# Designing an antibody against a Bacteroides bL12 domain protein

The target is a Bacteroides protein containing a C-terminal domain of the kind found in large ribosomal subunit protein bL12. Its binding site is mostly helical, mixing charged and hydrophobic side chains.

Target sequence: MFSSCSNEENVIDSDENSVEFIDQSKQFDNEDRSTYNIILVGLQNPDYKTRVMLEIKKLFMYDLKTAKYLVEQAPSFLGKTTTEASSWYVSRLVDAGAKVRLE

Starting antibody Fv: VH: EVQLVESGGGLVQPGGSLRLSCAASGFELRYDFIHWVRQAPGKGLEWVGWIVEPIKKTNYADSVKGRFTISADTSKNTAYLQMNSLRAEDTAVYYCARELGYSLDSSDDDSGLQYWGQGTLVTVSS VL: DIQMTQSPSSLSASVGDRVTITCRASQDISIELAWYQQKPGKAPKLLIYSASRLESGVPSRFSGSGSGTDFTLTISSLQPEDFATYYCQQGYDSVYTFGQGTKVEIK

Co-folded model of the target and the binder:
């Protein structure tokens, strides 16, 4: 498996293509058109650092060195998610002890 | 009560196909990593693969990659293992297992394979 | 793949003995190691997760230790119901790996 939310498409194309695609009263499926950046804001408590690092590694398929860097450099970008998957990611990260934001 | 029940095992010829089911009850399958683990007669445990349905991710052991596919139907609370191009070395009892994540608000904080089914036997023989 | 090597492959012990089983990972897996017990004809049962944390309902005579590459399962005073096969399992990477197992038999 490749890292950083491989489920969210292999390529992030121009946002202009996505906007152009939407005009003119087109029917669309909001779940597939909305994406969020998952931002690690920090830890709920410093004691949760290892749990959060391991959860980030697991959920986003990073190596441990990368997960450690992302925790230590918070606020940091973890990956992208669709609207329908976002609550699942947030729940897992918060349960491990993270503070997260969707953008 | 949490339960996992495997079914669909049986005798199949080399090169054949078989689909196993893992029916979950007492929890919603969509919230967890669901694993398949196999055990050849008289041998140790071998991980086969996992699925996380809400994010549409799977992964597989090299020994089965390209031949086996894990899927789930959350409306039936059931995971599946589709096995193709079966070989004699695929003969095993196949288990499904549930992996939980960490939780700050629960004493059930754990990341191991906490719940296992009873297993279903697949025999690949001429 | 991360290789997991258990020692010994089997051992004989008496009730009341202290039993030690080791597991070595081919690379640093932090604390991402679990121990399972399996009795004949049954599914495995989780004993220890995160290297040292005891699963709910598991007797306190079981303990786990280690981090990095070297891990140990200890049974402080072996009981009749503890004669089984024990497996370690790494959960560190996206490809999970079990040790080959350690059979604990009555002497």
């Amino acid at each position: 498996m490749f890292s950083s939310c491989s489920n969210e498409e292999n390529v992030i194309d121009s946002d202009e293509n996505s906007v152009e695609f939407i005009d003119q009263s087109k029917q669309f499926d909001n779940e597939d058109r909305s994406t969020y950046n998952i931002i690690l804001v920090g830890l709920q408590n410093p004691d949760y650092k290892t749990r959060v690092m391991l959860e980030i590694k697991k959920l986003f398929m990073y190596d441990l060195k990368t997960a450690k860097y992302l925790v230590e450099q918070a606020p940091s970008f973890l990956g992208k998610t669709t609207t329908e998957a976002s609550s699942w990611y947030v729940s897992r990260l918060v349960d491990a002890g993270a503070k997260v934001r969707l953008e | 009560e949490v339960q996992l029940v495997e079914s669909g095992g049986g005798l199949v010829q080399p090169g054949g196909s078989l689909r196993l089911s893992c029916a979950a009850s007492g929890f919603e399958l969509r919230y967890d990593f669901i694993h398949w683990v196999r055990q050849a007669p008289g041998k140790g445990l071998e991980w086969v693969g996992w699925i996380v349905e809400p994010i549409k991710k799977t992964n597989y052991a090299d020994s089965v990659k390209g031949r086996f596919t894990i899927s789930a139907d959350t409306s039936k609370n059931t995971a599946y293992l589709q096995m193709n191009s079966l070989r004699a070395e695929d003969t095993a009892v196949y288990y499904c297992a549930r992996e939980l994540g960490y939780s700050l608000d629960s004493s059930d904080d754990d990341s191991g394979l906490q719940y296992w089914g009873q297993g279903t036997l697949v025999t690949v023989s001429s | 793949d991360i290789q997991m090597t258990q020692s010994p492959s089997s051992l004989s012990a008496s009730v009341g003995d202290r039993v030690t089983i080791t597991c070595r990972a081919s690379q640093d897996i932090s604390i991402e190691l679990a121990w399972y017990q399996q009795k004949p004809g049954k599914a495995p049962k989780l004993l220890i997760y995160s290297a040292s944390r005891l699963e709910s309902g598991v007797p306190s005579r079981f303990s786990g230790s280690g981090s990095g590459t070297d891990f140990t399962l200890t049974i402080s005073s072996l009981q009749p119901e503890d004669f089984a096969t024990y497996y370690c399992q790494q959960g560190y990477d996206s490809v999970y790996t079990f040790g080959q197992g350690t059979k604990v038999e009555i002497k």

HC and LC mark the antibody's heavy and light chains, each numbered sequentially rather than by an antibody scheme. All structures and binding outcomes here are computed, not measured. Each mutant is compared with the parent sequence, meaning the best design so far.

## The HC loops and their LC neighbours

Changing HC lysine 56 to glycine is predicted to weaken binding. Lys56, in CDR-H2, has no steady target contact, and the mutant cannot be placed confidently, so contacts do not explain the loss. Glycine may loosen a loop whose neighbouring residues meet target Trp88.

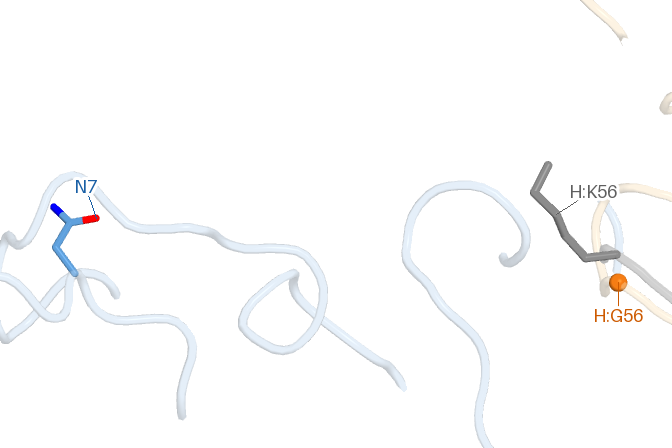
HC lysine 56 to glycine near target Asn7, with the old side chain gray, the new one orange and target residues blue. Here and below, any dashes link polar atoms that lie close in one sampled model; a bond that most other predictions lack is treated as absent in the text.

With HC tyrosine 102 to serine and LC glycine 91 to lysine together, predicted binding is much weaker. Tyr102, in CDR-H3, lies against target Arg51 and Ala96, while Gly91, in CDR-L3, has no lasting contact. No reliable pose emerges. Losing the ring or crowding in a lysine could each be responsible.

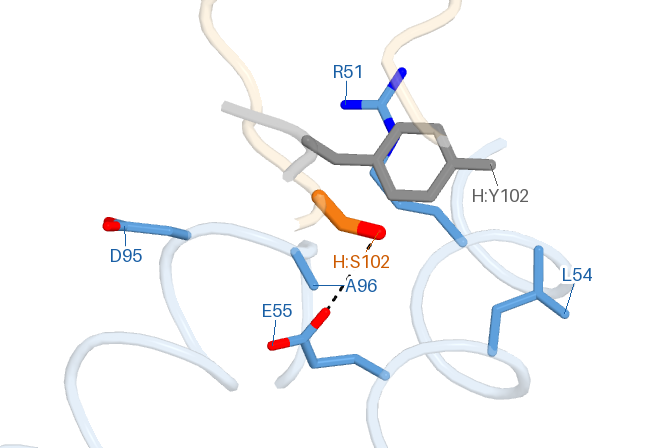
HC tyrosine 102 to serine, with target Arg51, Glu55 and Ala96.

Replacing LC glutamate 32 with tyrosine leaves predicted binding about the same. The CDR-L1 ring keeps the contact with target Leu54 and adds Thr50, but LC Tyr92 loses its hold on target Lys57. Several HC contacts also shift, and the gains and losses seem to cancel.

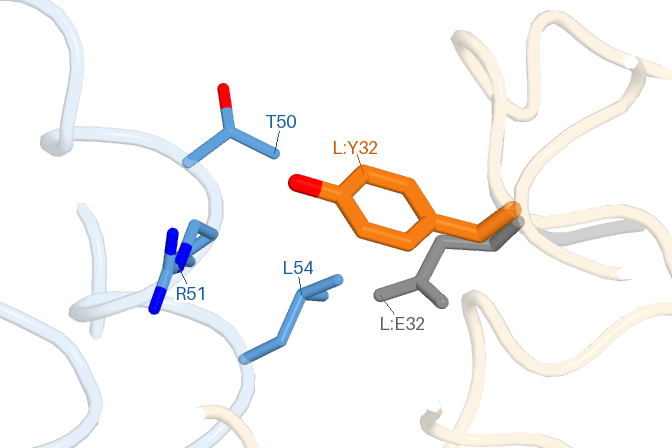
LC glutamate 32 to tyrosine by target Thr50 and Leu54, with the old binder overlaid on the new pose.

Pairing HC glycine 101 to leucine with LC tyrosine 92 to phenylalanine is expected to reduce affinity sharply. Gly101 only grazes target Arg92. Tyr92 rests on target Lys57 and Leu64 and forms a backbone hydrogen bond with Lys57. Phenylalanine could in principle keep these contacts, which casts suspicion on leucine's bulk, but the pose is uncertain and neither replacement is tested alone.

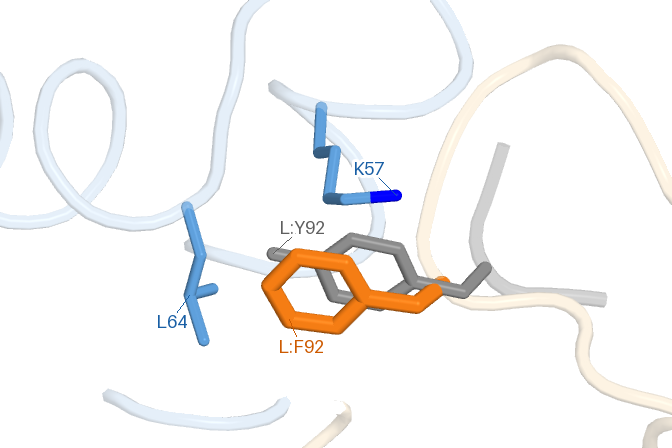
LC tyrosine 92 to phenylalanine, with target Lys57 and Leu64.

## The HC face over target Trp88, Lys58 and Arg51

The HC valine 52 to threonine mutant ranks far lower. Val52, in CDR-H2, sits against target Trp88. Threonine has almost the same shape but trades a methyl for a hydroxyl, which is costly to bury without a partner. That may explain the loss, though the mutant has no dependable pose.

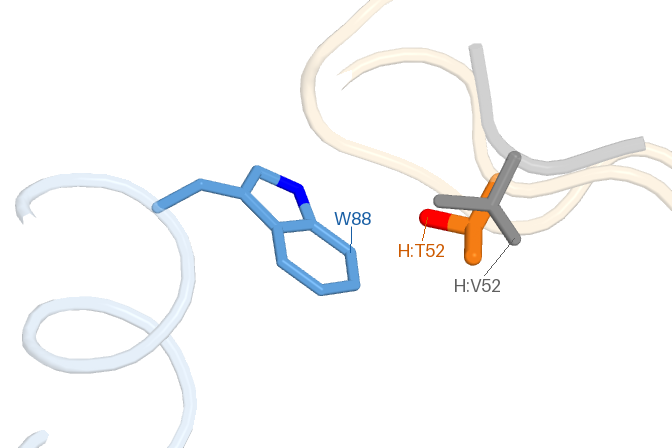
HC valine 52 to threonine beside target Trp88.

Changing HC glutamate 99 to glycine is predicted to be very damaging. Glu99, in CDR-H3, forms a salt bridge with target Lys58. Glycine offers no charge in return, probably leaving the lysine poorly compensated, and the complex is no longer modelled with confidence.

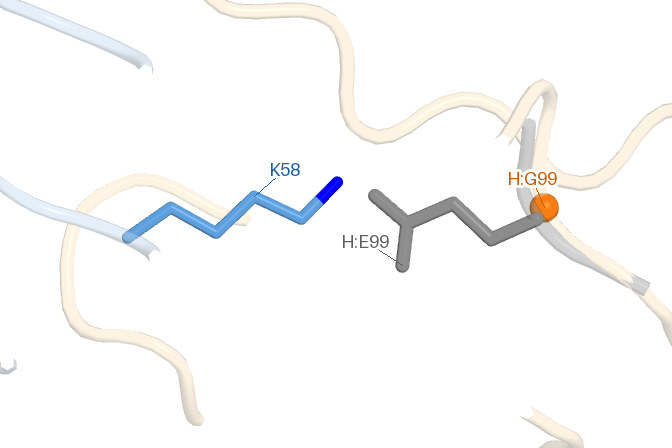
HC glutamate 99 to glycine by target Lys58, with the mutant overlaid on the earlier pose.

The mutant carrying HC tyrosine 102 to leucine is predicted to bind more weakly. Its placement is uncertain, but hydrophobicity alone seems insufficient here. A flat ring probably covers target Arg51 and Ala96 better than a shorter, branched side chain.

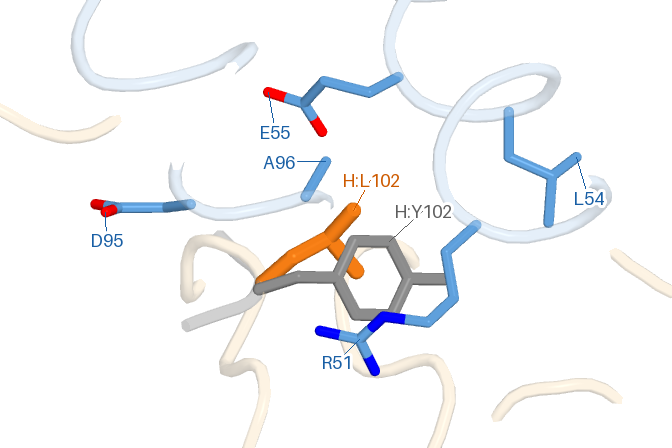
HC tyrosine 102 to leucine, with target Arg51, Glu55 and Ala96.

Combining HC phenylalanine 33 to glutamate with HC tryptophan 50 to phenylalanine makes predicted binding far weaker. Phe33, in CDR-H1, nestles among target Lys58, Leu59, Trp88 and Arg92, while Trp50, in CDR-H2, covers target Met61. Burying a charge or shrinking the ring could each hurt, and no trustworthy pose helps separate them.

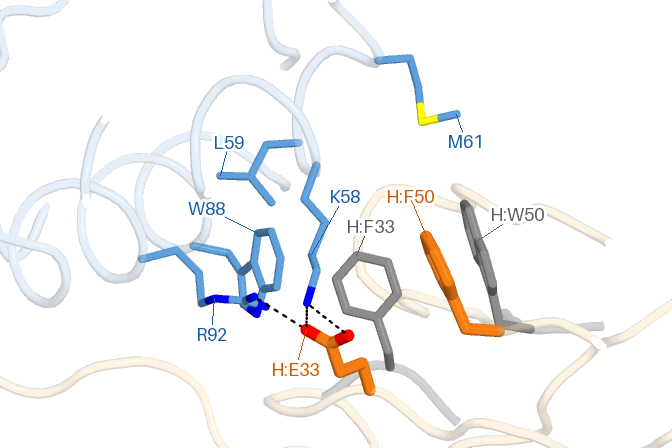
HC phenylalanine 33 to glutamate and tryptophan 50 to phenylalanine, with target Lys58, Met61, Trp88 and Arg92.

## Around the target helix bearing Glu84, and across to CDR-H3

Together, HC arginine 30 to lysine and HC proline 54 to isoleucine are expected to enhance affinity greatly. Arg30, in CDR-H1, only brushes target Trp88, whereas Lys30 forms a salt bridge with target Glu84. Pro54, in CDR-H2, contacts just Trp88, whereas Ile54 extends over Glu84 and Ala85 too. HC Tyr31 also settles against Trp88. Both charge pairing and broader packing could contribute. This mutant becomes the parent sequence.

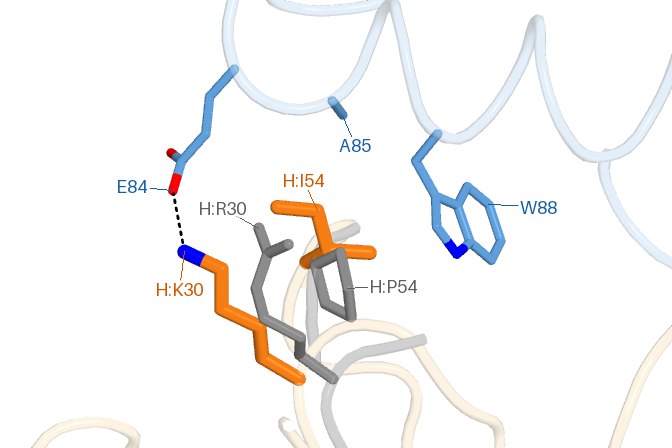
HC proline 54 to isoleucine and arginine 30 to lysine, with target Glu84, Ala85 and Trp88.

A mutant with HC isoleucine 54 to glycine and HC tyrosine 102 to glycine ranks far lower. It removes the side chains covering target Glu84, Ala85 and Trp88 on one side, and Arg51, Glu55 and Ala96 on the other. No convincing pose remains, and the cost cannot be divided between the replacements.

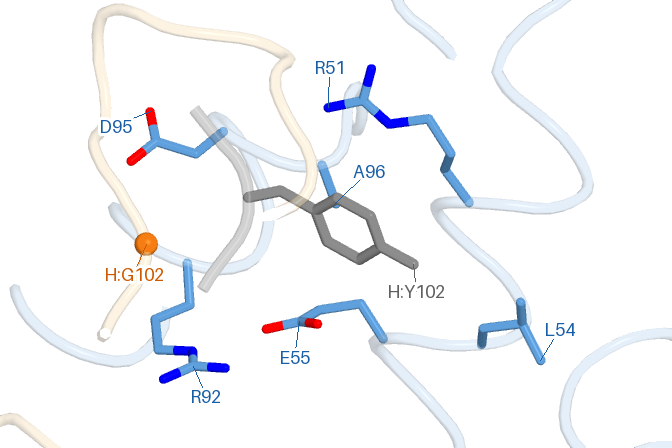
HC tyrosine 102 to glycine by target Arg51, Glu55 and Ala96, with the mutant overlaid on the earlier pose.

Replacing HC serine 107 with threonine is predicted to be tolerated, with no real gain. Neither residue makes steady target contact from this part of CDR-H3, so the extra methyl presumably has nothing to engage.

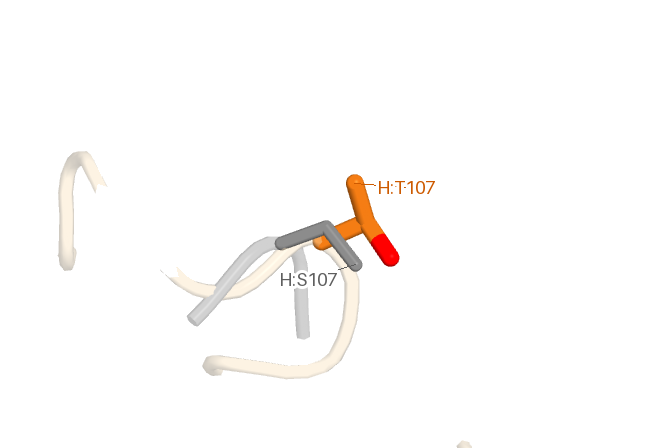
HC serine 107 to threonine, with no target residue close enough to draw.

With HC glutamate 99 to tyrosine, the antibody is predicted to bind much more weakly. Tyrosine leans on target Lys58 and hydrogen-bonds to it, but the salt bridge is gone. Target Arg92 loses HC Phe33 while gaining a salt bridge with HC Asp32 and a backbone hydrogen bond with HC Tyr31. Since glycine also fares badly, the negative charge at 99 appears to matter more than added contacts.

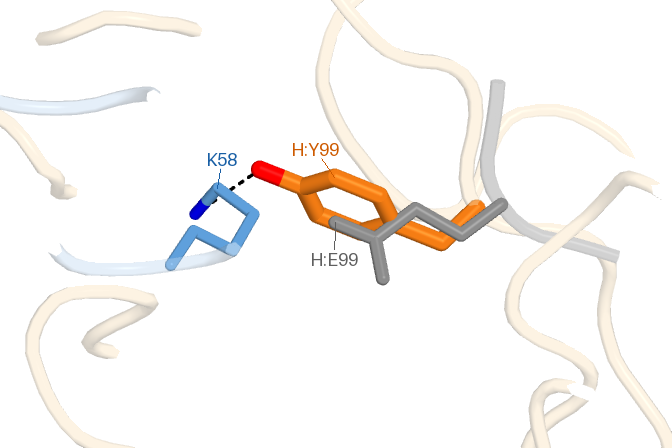
HC glutamate 99 to tyrosine beside target Lys58.

Making HC phenylalanine 33 to tyrosine alongside HC serine 103 to aspartate leaves predicted affinity essentially unchanged. Tyr33 retains target Lys58 and Trp88 but loses Arg92. Ser103 skims target Arg51 and Asp95, and Asp103 skims only Asp95. Keeping a ring at 33 plausibly preserves the packing that matters.

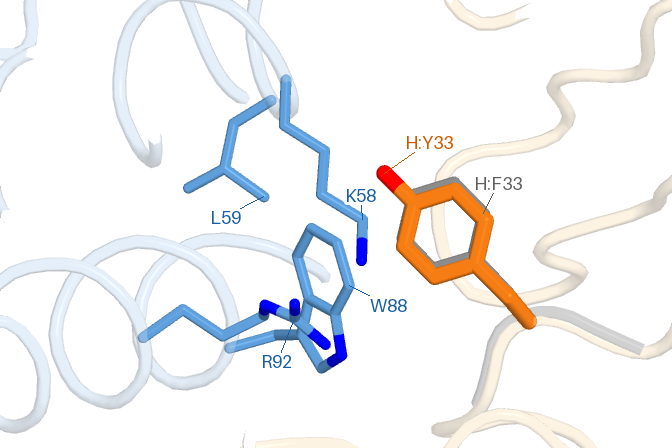
HC phenylalanine 33 to tyrosine among target Lys58, Trp88 and Arg92, with the old binder overlaid on the new pose.

## The rims at target Glu84 and Leu54

The HC lysine 30 to histidine mutant ranks about level with the parent sequence. The salt bridge to target Glu84 disappears, and histidine finds no stable substitute. The bridge therefore seems dispensable, which points to Ile54 as the likelier source of the earlier gain.

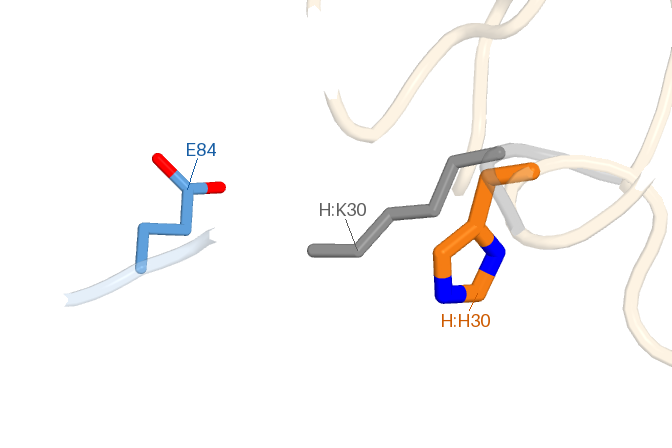
HC lysine 30 to histidine near target Glu84.

Changing LC serine 30 to phenylalanine is predicted to strengthen binding. Ser30, in CDR-L1, hardly reaches target Thr50 and Leu54, whereas the ring lies across both and Leu64. LC Glu32 also gains a salt bridge with target Lys57, and LC Tyr96 a hydrogen bond with target Lys58. Covering this hydrophobic patch may help seat the whole LC. The replacement is kept.

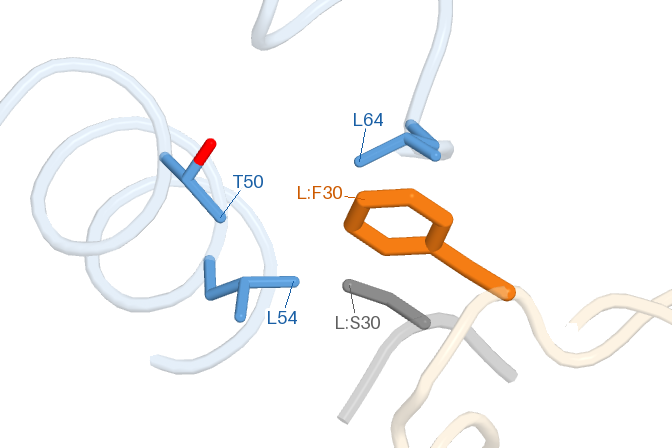
LC serine 30 to phenylalanine, with target Thr50, Leu54 and Leu64.

## What this target wants from a binder

The best design carries HC Lys30, HC Ile54 and LC Phe30. It is modelled confidently and predicted to bind far more tightly than the starting antibody.

Its sequence: VH: EVQLVESGGGLVQPGGSLRLSCAASGFELKYDFIHWVRQAPGKGLEWVGWIVEIIKKTNYADSVKGRFTISADTSKNTAYLQMNSLRAEDTAVYYCARELGYSLDSSDDDSGLQYWGQGTLVTVSS VL: DIQMTQSPSSLSASVGDRVTITCRASQDIFIELAWYQQKPGKAPKLLIYSASRLESGVPSRFSGSGSGTDFTLTISSLQPEDFATYYCQQGYDSVYTFGQGTKVEIK

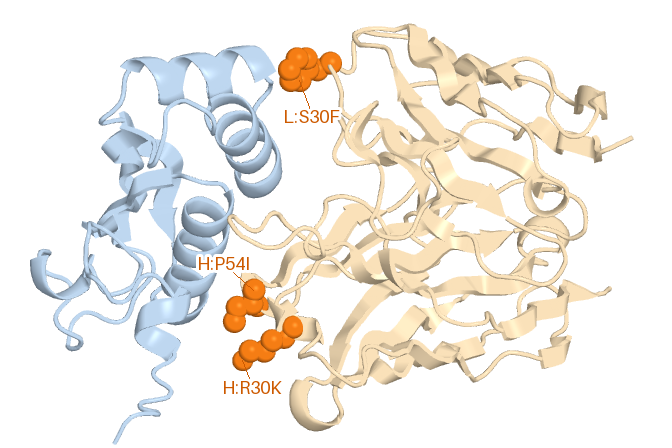
The whole complex, with the target pale blue, the binder pale orange and side chains that differ from the start as orange spheres.

The predictions favor hydrophobic cover around target Trp88, supplied by HC Val52, Ile54 and Ile55, with Tyr31 and an aromatic ring at HC 33. They favor a negative charge at HC 99 facing target Lys58, tyrosine at HC 102 against target Arg51 and Ala96, and a large hydrophobic side chain at LC 30 over target Leu54 and Leu64. HC 30 and 107 accept the replacements tried.

They argue against a polar group at HC 52, a neutral residue at HC 99, a smaller side chain at HC 102 and glycine at HC 56. Extra contacts alone do not ensure stronger predicted binding, particularly when they cost the salt bridge to target Lys58.